Biochemist: An arginine on one of the target's loops is surrounded by binder side chains. The target is UPF0102 protein STH1475, from bacteria: MSRRVGEAGEQAAAEFLTASGYRIIARNVRFRSGEIDLIAQDGGVLVFVEVKTRRGRRYGTPGEAVTAAKQRRLARLASLYLARLGSEPPPCRFDVVEVEPGPDGRLRCRLIQNAFHA

The starting design is an 82-residue helical minibinder: MSIVDRIEEAVDKKDPKEGFKLIKEIYKDVQPEGVKILEEAEKLAEKNIDDSLMLILFALDLVEIGEEAPLTPELVKRALNA

The two are predicted to dock like this:
């Protein structure tokens, strides 16, 4: 799977979240220990977003929770981002956007709010 | 080559002993109490090379953020075990 496939999925997720009322704060926030796919604002809540893109024969099971290891990874990276802000931390949340090809080959998105607690 | 570059090289070569040695040298200057935290982290992660390499890079990320992001035993435990 190429970077262009992942980039299309992240772009679709960003557009979907914007249409859903989120404001995109940052994309592809990189640290040496990992990367956050999207950071957004949903009202007064800062949202860390994991984008799951599916291109193979196996999609993630609908409703399948992010594994404990992935949850810890995103929570750890969120802590780095919040520390970088240097201010009183806002309320925050972790969401997942699942991206898959639709019947016409266009990307479809499904939002799982509060996918896990950190 | 900088100490940061040497740390990244150690991680690329999957050499956590060298990586921990080098990141502890940084912590002696920026957060001396972090050296013992890193020694304990090294022991906790010694059976999992991926955890060891991740902790080295995570500690380096904290250093680069600065004084607002001290290494703590709680952060190590969360990173390793959840």
């Amino acid at each position: 799977m190429s970077r262009r496939v992942g980039e299309a999925g992240e772009q679709a997720a960003a557009e979907f979240l914007t249409a859903s009322g989120y404001r995109i704060i940052a994309r592809n926030v990189r640290f040496r220990s990992g990367e956050i796919d999207l950071i957004a604002q949903d009202g007064g809540v800062l949202v860390f977003v994991e984008v799951k893109t599916r291109r193979g024969r196996r999609y993630g099971t609908p409703g399948e929770a992010v594994t404990a290891a992935k949850q810890r990874r995103l929570a750890r990276l969120a802590s780095l981002y919040l520390a970088r802000l240097g201010s009183e931390p806002p309320p925050c949340r972790f969401d997942v956007v699942e991206v898959e090809p639709g019947p016409d080959g266009r990307l479809r998105c499904r939002l799982i709010q509060n996918a896990f607690h950190a | 080559m900088s100490i940061v570059d040497r740390i990244e090289e150690a991680v690329d070569k999957k050499d956590p002993k060298e990586g921990f040695k080098l990141i502890k040298e940084i912590y002696k200057d920026v957060q001396p109490e972090g050296v013992k935290i890193l020694e304990e982290a090294e022991k906790l992660a010694e059976k999992n090379i991926d955890d060891s390499l991740m902790l080295i890079l995570f500690a380096l990320d904290l250093v680069e953020i600065g004084e607002e992001a001290p290494l703590t035993p709680e952060l190590v435990k969360r990173a390793l075990n959840a």

How do they meet?

Structural biologist: Every structure and binding outcome here comes from computation, and none is measured. That arginine is target Arg32. It forms salt bridges with binder Glu8 and Glu64, while binder Asp61 hydrogen-bonds to its backbone and to target Ser33. Binder Met54, Phe58, Leu62 and Ile65 lie along a target helix bearing Arg76, Leu80 and Ala83.

Biochemist: Does changing the binder's Asp61 to Phe and Ala82 to Arg improve binding?

Structural biologist: No, predicted binding is far worse, with no reliable placement on the target. Phenylalanine cannot make Asp61's hydrogen bonds, and Arg82 puts positive charge where alanine touched target Arg72. Either could be responsible.

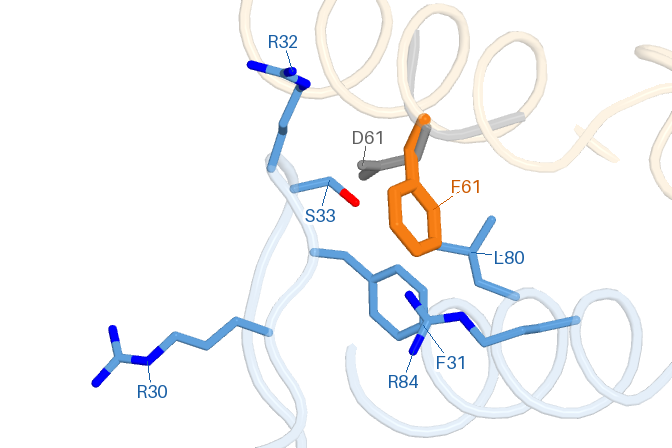
Asp61 to Phe, overlaid on the earlier pose near target Phe31, Arg32 and Ser33, with the old side chain gray, the new one orange and target residues blue. These views use one predicted model apiece and draw its polar contacts as dashes; a bond that most other predictions lack is treated as absent in the text.

Biochemist: Would a candidate with Leu55 to Ile and Leu75 to Lys bind more weakly or more strongly?

Structural biologist: More strongly, by prediction, so it becomes the current lead. Neither position, in the binder's fourth and fifth helices respectively, makes steady target contact before or after. Binder Asn81 trades a backbone hydrogen bond to target Arg72 for simple contact, which leaves the gain unexplained.

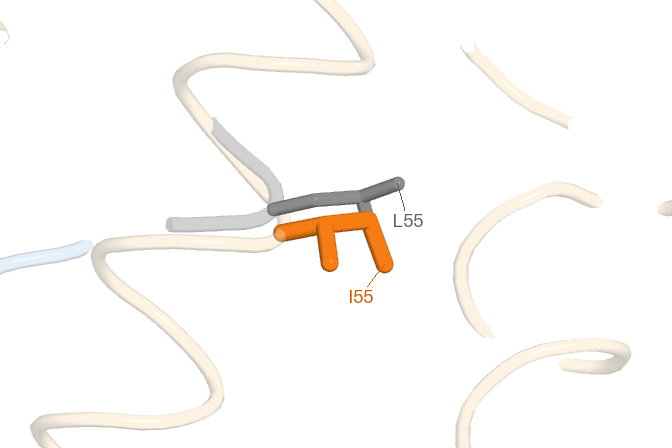
Leu55 to Ile, with no target residue near enough to draw.

Biochemist: Is this binder improved by Met54 to Phe with Ala79 to Val?

Structural biologist: It appears not; predicted binding worsens. Phe54 keeps methionine's contact with target Arg76 and adds target Ser33. Val79 rests against Arg76, which alanine only grazed, and hydrogen-bonds to it through the backbone. Binder Asp51 gains a salt bridge there too, but binder Phe58 loses Arg76 and binder Asn81 loses target Arg72. Neighboring phenylalanines may crowd each other.

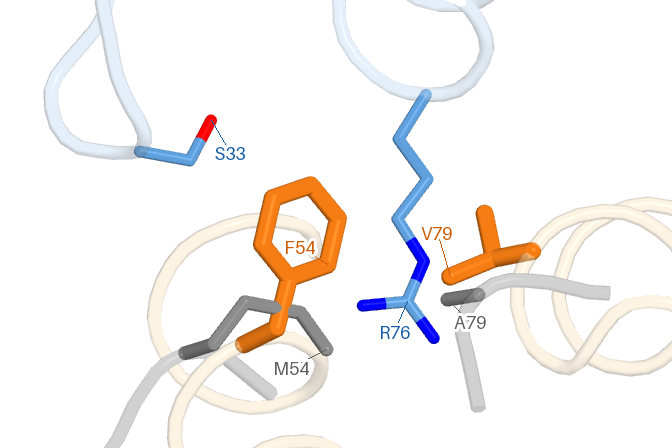
Met54 to Phe and Ala79 to Val, with target Ser33 and Arg76.

Biochemist: Is binding preserved with Met54 to Phe, Phe58 to Leu and Ala79 to Val together?

Structural biologist: No, it is predicted to fall sharply, and the docking becomes uncertain. Met54 and Phe58 both touched target Arg76, so this reshapes two adjacent helical turns at once. Removing one ring brings no rescue, so crowding cannot be the whole story.

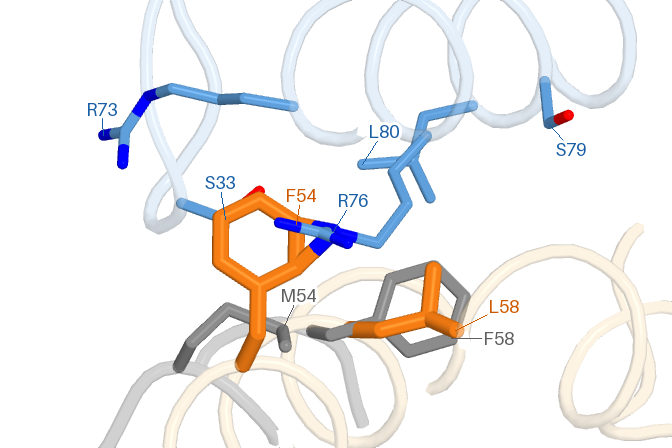
Met54 to Phe and Phe58 to Leu, near target Ser33, Arg76 and Leu80.

Biochemist: Does the pair Met54 to Phe and Phe58 to Leu, on its own, improve binding?

Structural biologist: No, the prediction is again far worse, without a trustworthy arrangement. Val79 is therefore not needed for the drop. In this background, the pair seems a poor replacement for the side chains covering target Arg76 and Leu80.

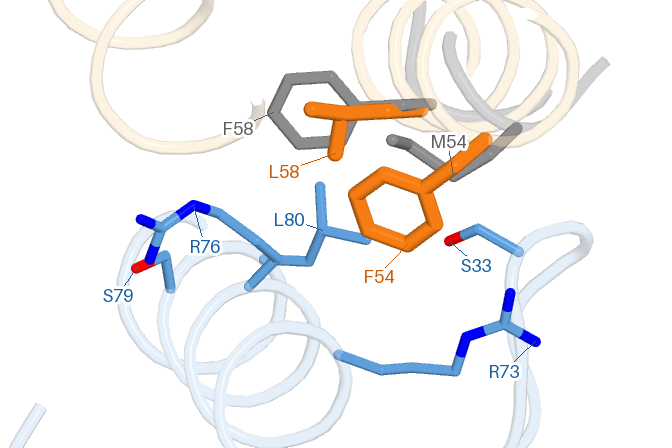
Met54 to Phe and Phe58 to Leu, with target Arg73, Arg76 and Leu80.

Biochemist: Would Phe58 to Leu, Pro70 to Asn and Ala79 to Val weaken or strengthen binding?

Structural biologist: Strengthen it, the prediction says, and this becomes the current lead. Leu58 keeps target Arg76 and Leu80 and adds Ser33. Val79 settles against target Ser79 and Leu80, while loop position 70 stays clear of the target. Binder Asp51 gains salt bridges to target Arg72 and Arg76, and Met54 reaches target Arg73, although Ile65 loses target Ala83 and Asn81 loses Arg72. The aliphatic side chains may fit this helix better, but no substitution can take sole credit.

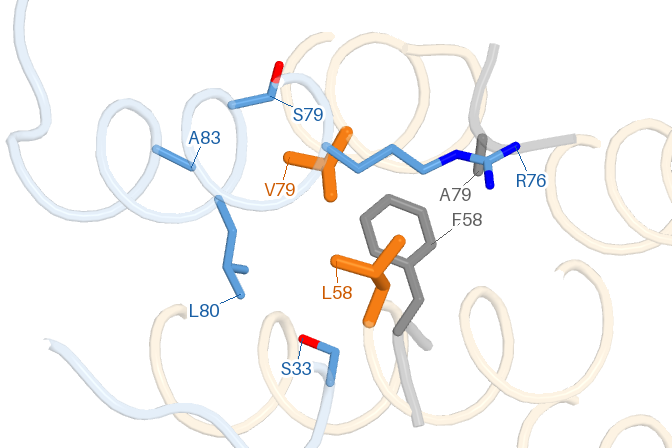
Phe58 to Leu and Ala79 to Val, with target Ser33, Arg76, Ser79 and Leu80.

Biochemist: Is the binder improved by Asp51 to Glu and Ile65 to Thr?

Structural biologist: It appears not; modelled binding is much worse and the complex is poorly defined. Glutamate keeps the charge that paired with target Arg72 and Arg76 but extends its reach. Threonine offers less nonpolar surface than Ile65 did to target Leu80 and Arg84. Either change might spoil the fit.

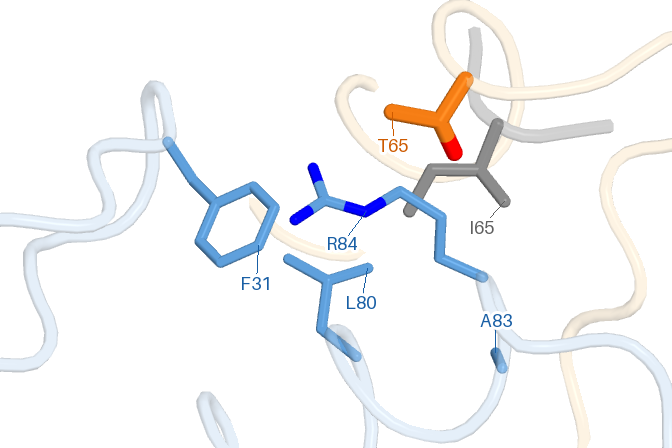
Ile65 to Thr, overlaid on the earlier pose near target Leu80, Ala83 and Arg84.

Biochemist: Is binding preserved with Val4 to Ala and Val79 to Ile?

Structural biologist: No, it is predicted to decline. Position 4, in the first helix, only brushes target Arg32 either way, and Ile79 touches target Ser79 and Leu80 as valine did. However, a hydrogen bond that binder Lys75 makes to target Ala83's backbone in the current lead disappears. The extra bulk may nudge the fifth helix.

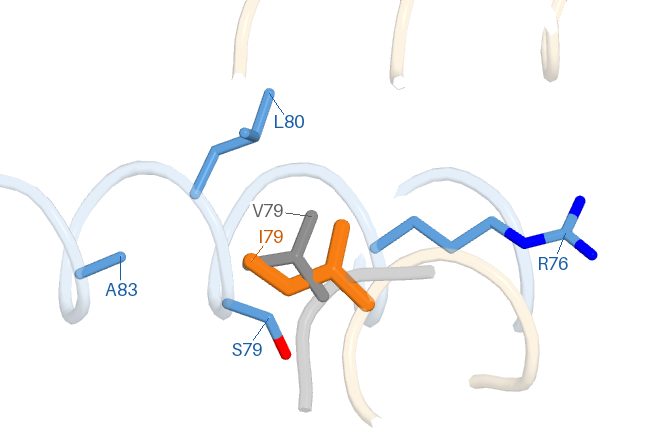
Val79 to Ile, with target Ser79, Leu80 and Ala83.

Biochemist: Do Leu62 to Lys and Lys75 to Ala improve binding?

Structural biologist: No, they make predicted binding far worse, leaving no dependable pose. Lysine brings a charge to where Leu62 met target Leu80, on an already positive face. Alanine cannot supply Lys75's side-chain hydrogen bond to target Ala83. Both plausibly cost something.

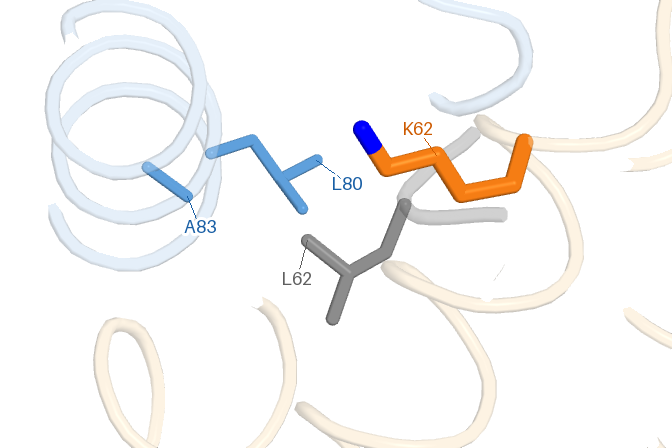
Leu62 to Lys, with target Leu80 and Ala83.

Biochemist: Would a candidate with Leu57 to Ala, Asp61 to Gln and Ala82 to Gly be a weaker or stronger binder?

Structural biologist: Much weaker in the prediction, which cannot settle on a binding mode. Alanine shortens the side chain lying against target Arg32 and Ser33, and glycine removes the methyl near target Arg76. Glutamine can hydrogen-bond, but it is longer than aspartate and neutral, so it may suit that loop poorly.

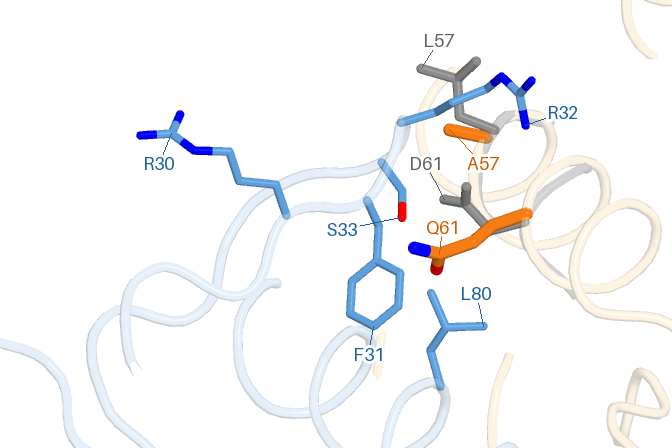
Asp61 to Gln and Leu57 to Ala, overlaid on the earlier pose near target Phe31, Arg32 and Ser33.

Biochemist: Is the binder improved by Asn70 to Pro and Lys75 to Leu?

Structural biologist: It appears not; computed binding drops steeply and the placement is unreliable. Both restore starting residues. Asn70 has no steady target contact, though proline could alter its loop, and leucine cannot reproduce Lys75's hydrogen bond to target Ala83. Residues tolerated at the start may no longer suit the altered interface.

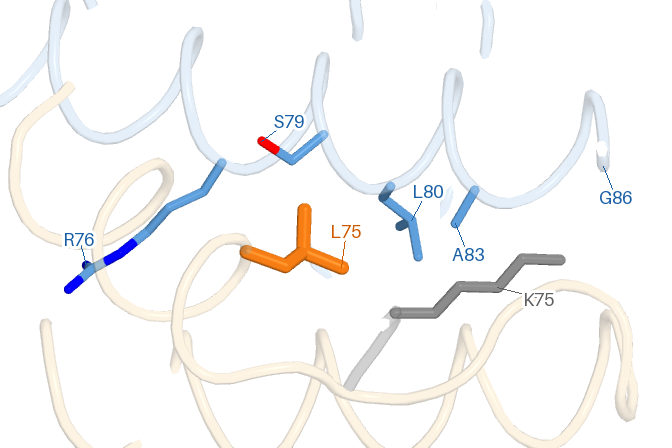
Lys75 to Leu, overlaid on the earlier pose near target Ala83 and Gly86.

Biochemist: Is binding preserved with Leu44 to Glu and Met54 to Phe?

Structural biologist: Preserved and improved, as modelled, making this the current lead. Leu44, in the third helix, had no steady target contact, whereas glutamate forms salt bridges with target Arg72 and Arg76. Binder Asp51 switches from those to target Arg73. Phe54 keeps methionine's contacts with target Arg73, Arg76 and Leu77 and adds Ser33, and binder Leu80's backbone hydrogen-bonds to Arg76. Phe54 accompanied losses earlier, even beside Leu58, so its value seems to depend on context, perhaps on Glu44 holding the arginines.

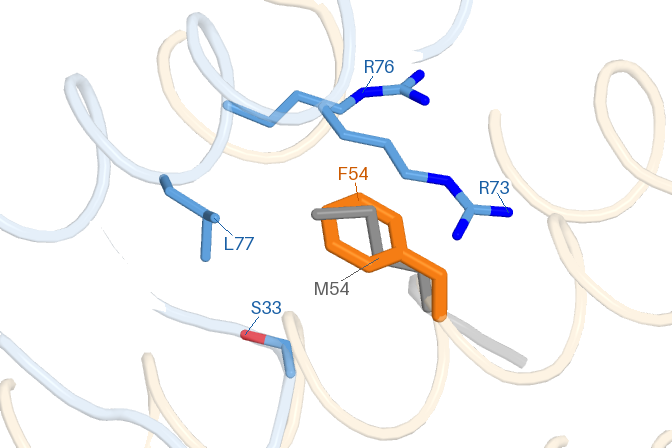
Met54 to Phe, with target Ser33, Arg73, Arg76 and Leu77.

Biochemist: Do Leu57 to Gln, Ile65 to Met and Val79 to Leu improve binding?

Structural biologist: No, predicted binding is far poorer, with no convincing docking. Glutamine makes a nonpolar contact with target Arg32 and Ser33 polar. Met65 and Leu79 stay hydrophobic but replace compact, beta-branched shapes beside target Leu80. Their separate effects are unknown.

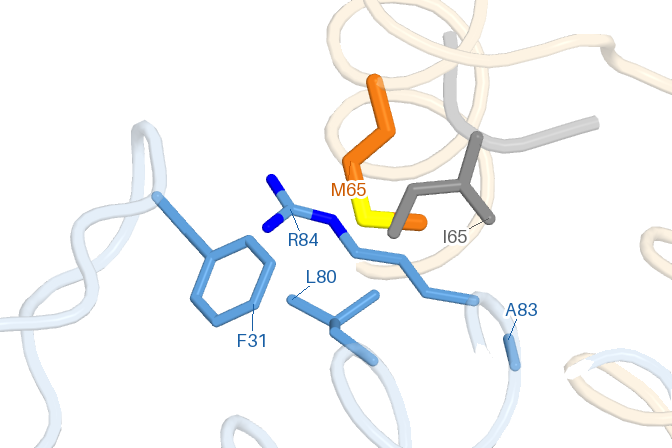
Ile65 to Met, with target Leu80, Ala83 and Arg84.

Biochemist: Would Leu60 to Ile with Leu62 to Arg bind more weakly or more strongly?

Structural biologist: Far more weakly, by prediction. Ile60 still touches target Arg32, but Arg62 gives up leucine's contact with target Leu80 and sits near the like charge of target Arg76. The binder shifts, losing both Glu44 salt bridges and Ile55's contact with Arg76. Repulsion is a reasonable inference, consistent with the Lys62 candidate.

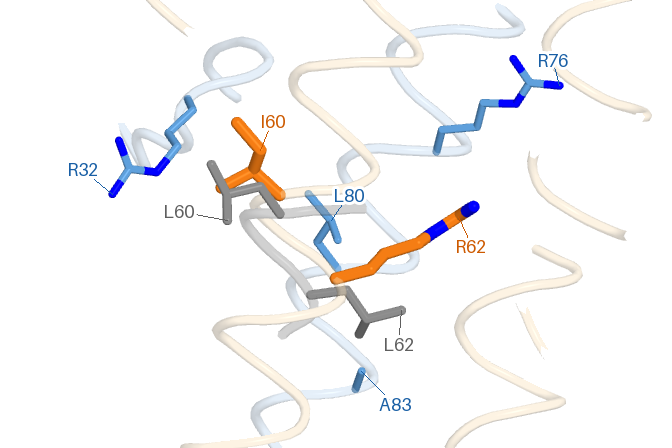
Leu62 to Arg and Leu60 to Ile, with target Arg32, Arg76 and Leu80.

Biochemist: Is the binder improved by Asp61 to Tyr, Arg78 to Leu and Ala82 to Gln?

Structural biologist: It appears not; predicted binding falls greatly and no orientation is credible. Tyrosine replaces a small carboxylate that now also forms a salt bridge with target Arg32. Leucine forfeits Arg78's hydrogen bond to target Ser87's backbone, and glutamine adds bulk near target Arg76. Every candidate replacing Asp61 fares badly, though each also changes Ala82.

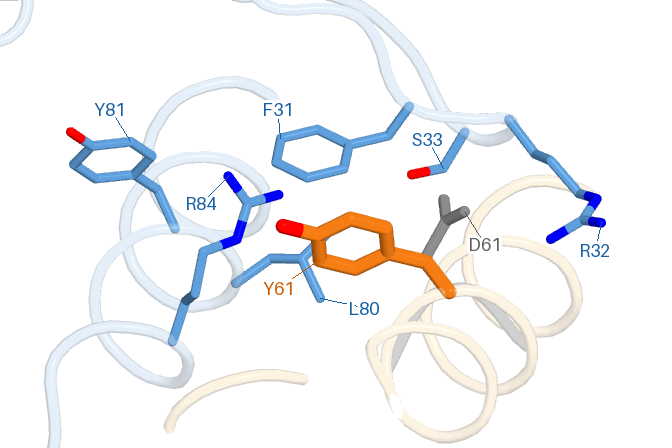
Asp61 to Tyr, overlaid on the earlier pose near target Phe31, Arg32 and Ser33.

Biochemist: Is binding preserved with Phe54 to Glu, Ile65 to Val and Ala82 to Val?

Structural biologist: No, it is predicted to weaken. Glu54 retains target Arg73 and forms a salt bridge with Arg76, but loses the ring's contacts with Ser33 and Leu77. The salt bridges from binder Glu44 and Asp51 vanish, so the new acid may compete with them. Val65 keeps isoleucine's partners, while Val82 loses alanine's contact with target Arg76.

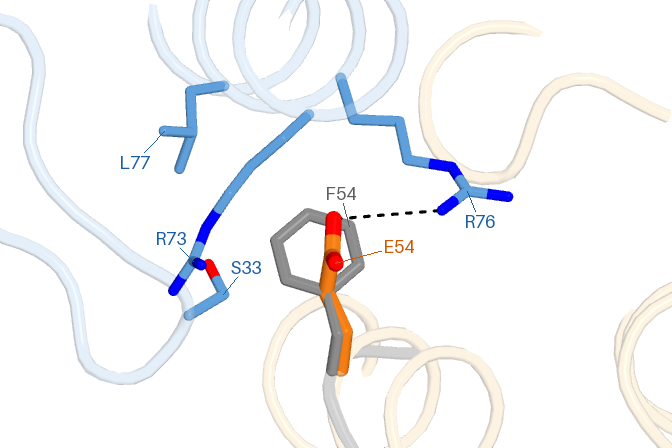
Phe54 to Glu, with target Ser33, Arg73, Arg76 and Leu77.

Biochemist: Which design comes out best overall?

Structural biologist: The candidate that introduced Glu44 with Phe54, and also carries Ile55, Leu58, Asn70, Lys75 and Val79. Its interface is confidently modelled, and its predicted binding is far better than the starting design's. Its sequence is: MSIVDRIEEAVDKKDPKEGFKLIKEIYKDVQPEGVKILEEAEKEAEKNIDDSLFIILLALDLVEIGEEANLTPEKVKRVLNA

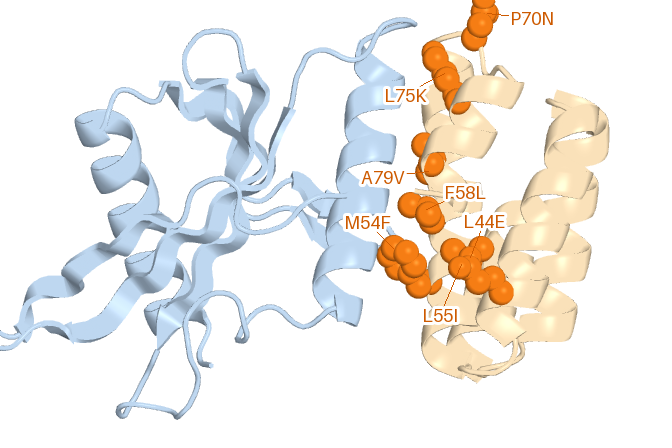
The final complex, with the target pale blue, the binder pale orange and side chains differing from the start as orange spheres.

Biochemist: What does this target want from a binder?

Structural biologist: The predictions favor acids around a nonpolar core. At the target's Arg32 and Ser33 loop, that means a short, hydrogen-bonding Asp61, supported by Glu8, Glu64, Leu57 and Leu60. Binder Glu44 and Asp51 meet target Arg72, Arg73 and Arg76. Between these charged sites, binder Phe54, Leu58, Leu62, Ile65 and Val79 cover the target helix around Arg76 and Leu80. At the edge, binder Lys75 and Arg78 hydrogen-bond to the target backbone, and Ala82 stays small.

They disfavor positive charge at binder position 62, bulky or neutral replacements for Asp61, polar residues in the core and enlarging Val79. These substitutions all come in combinations, so each preference is an inference, and as Phe54 shows, a side chain's predicted worth can depend on the rest of the design.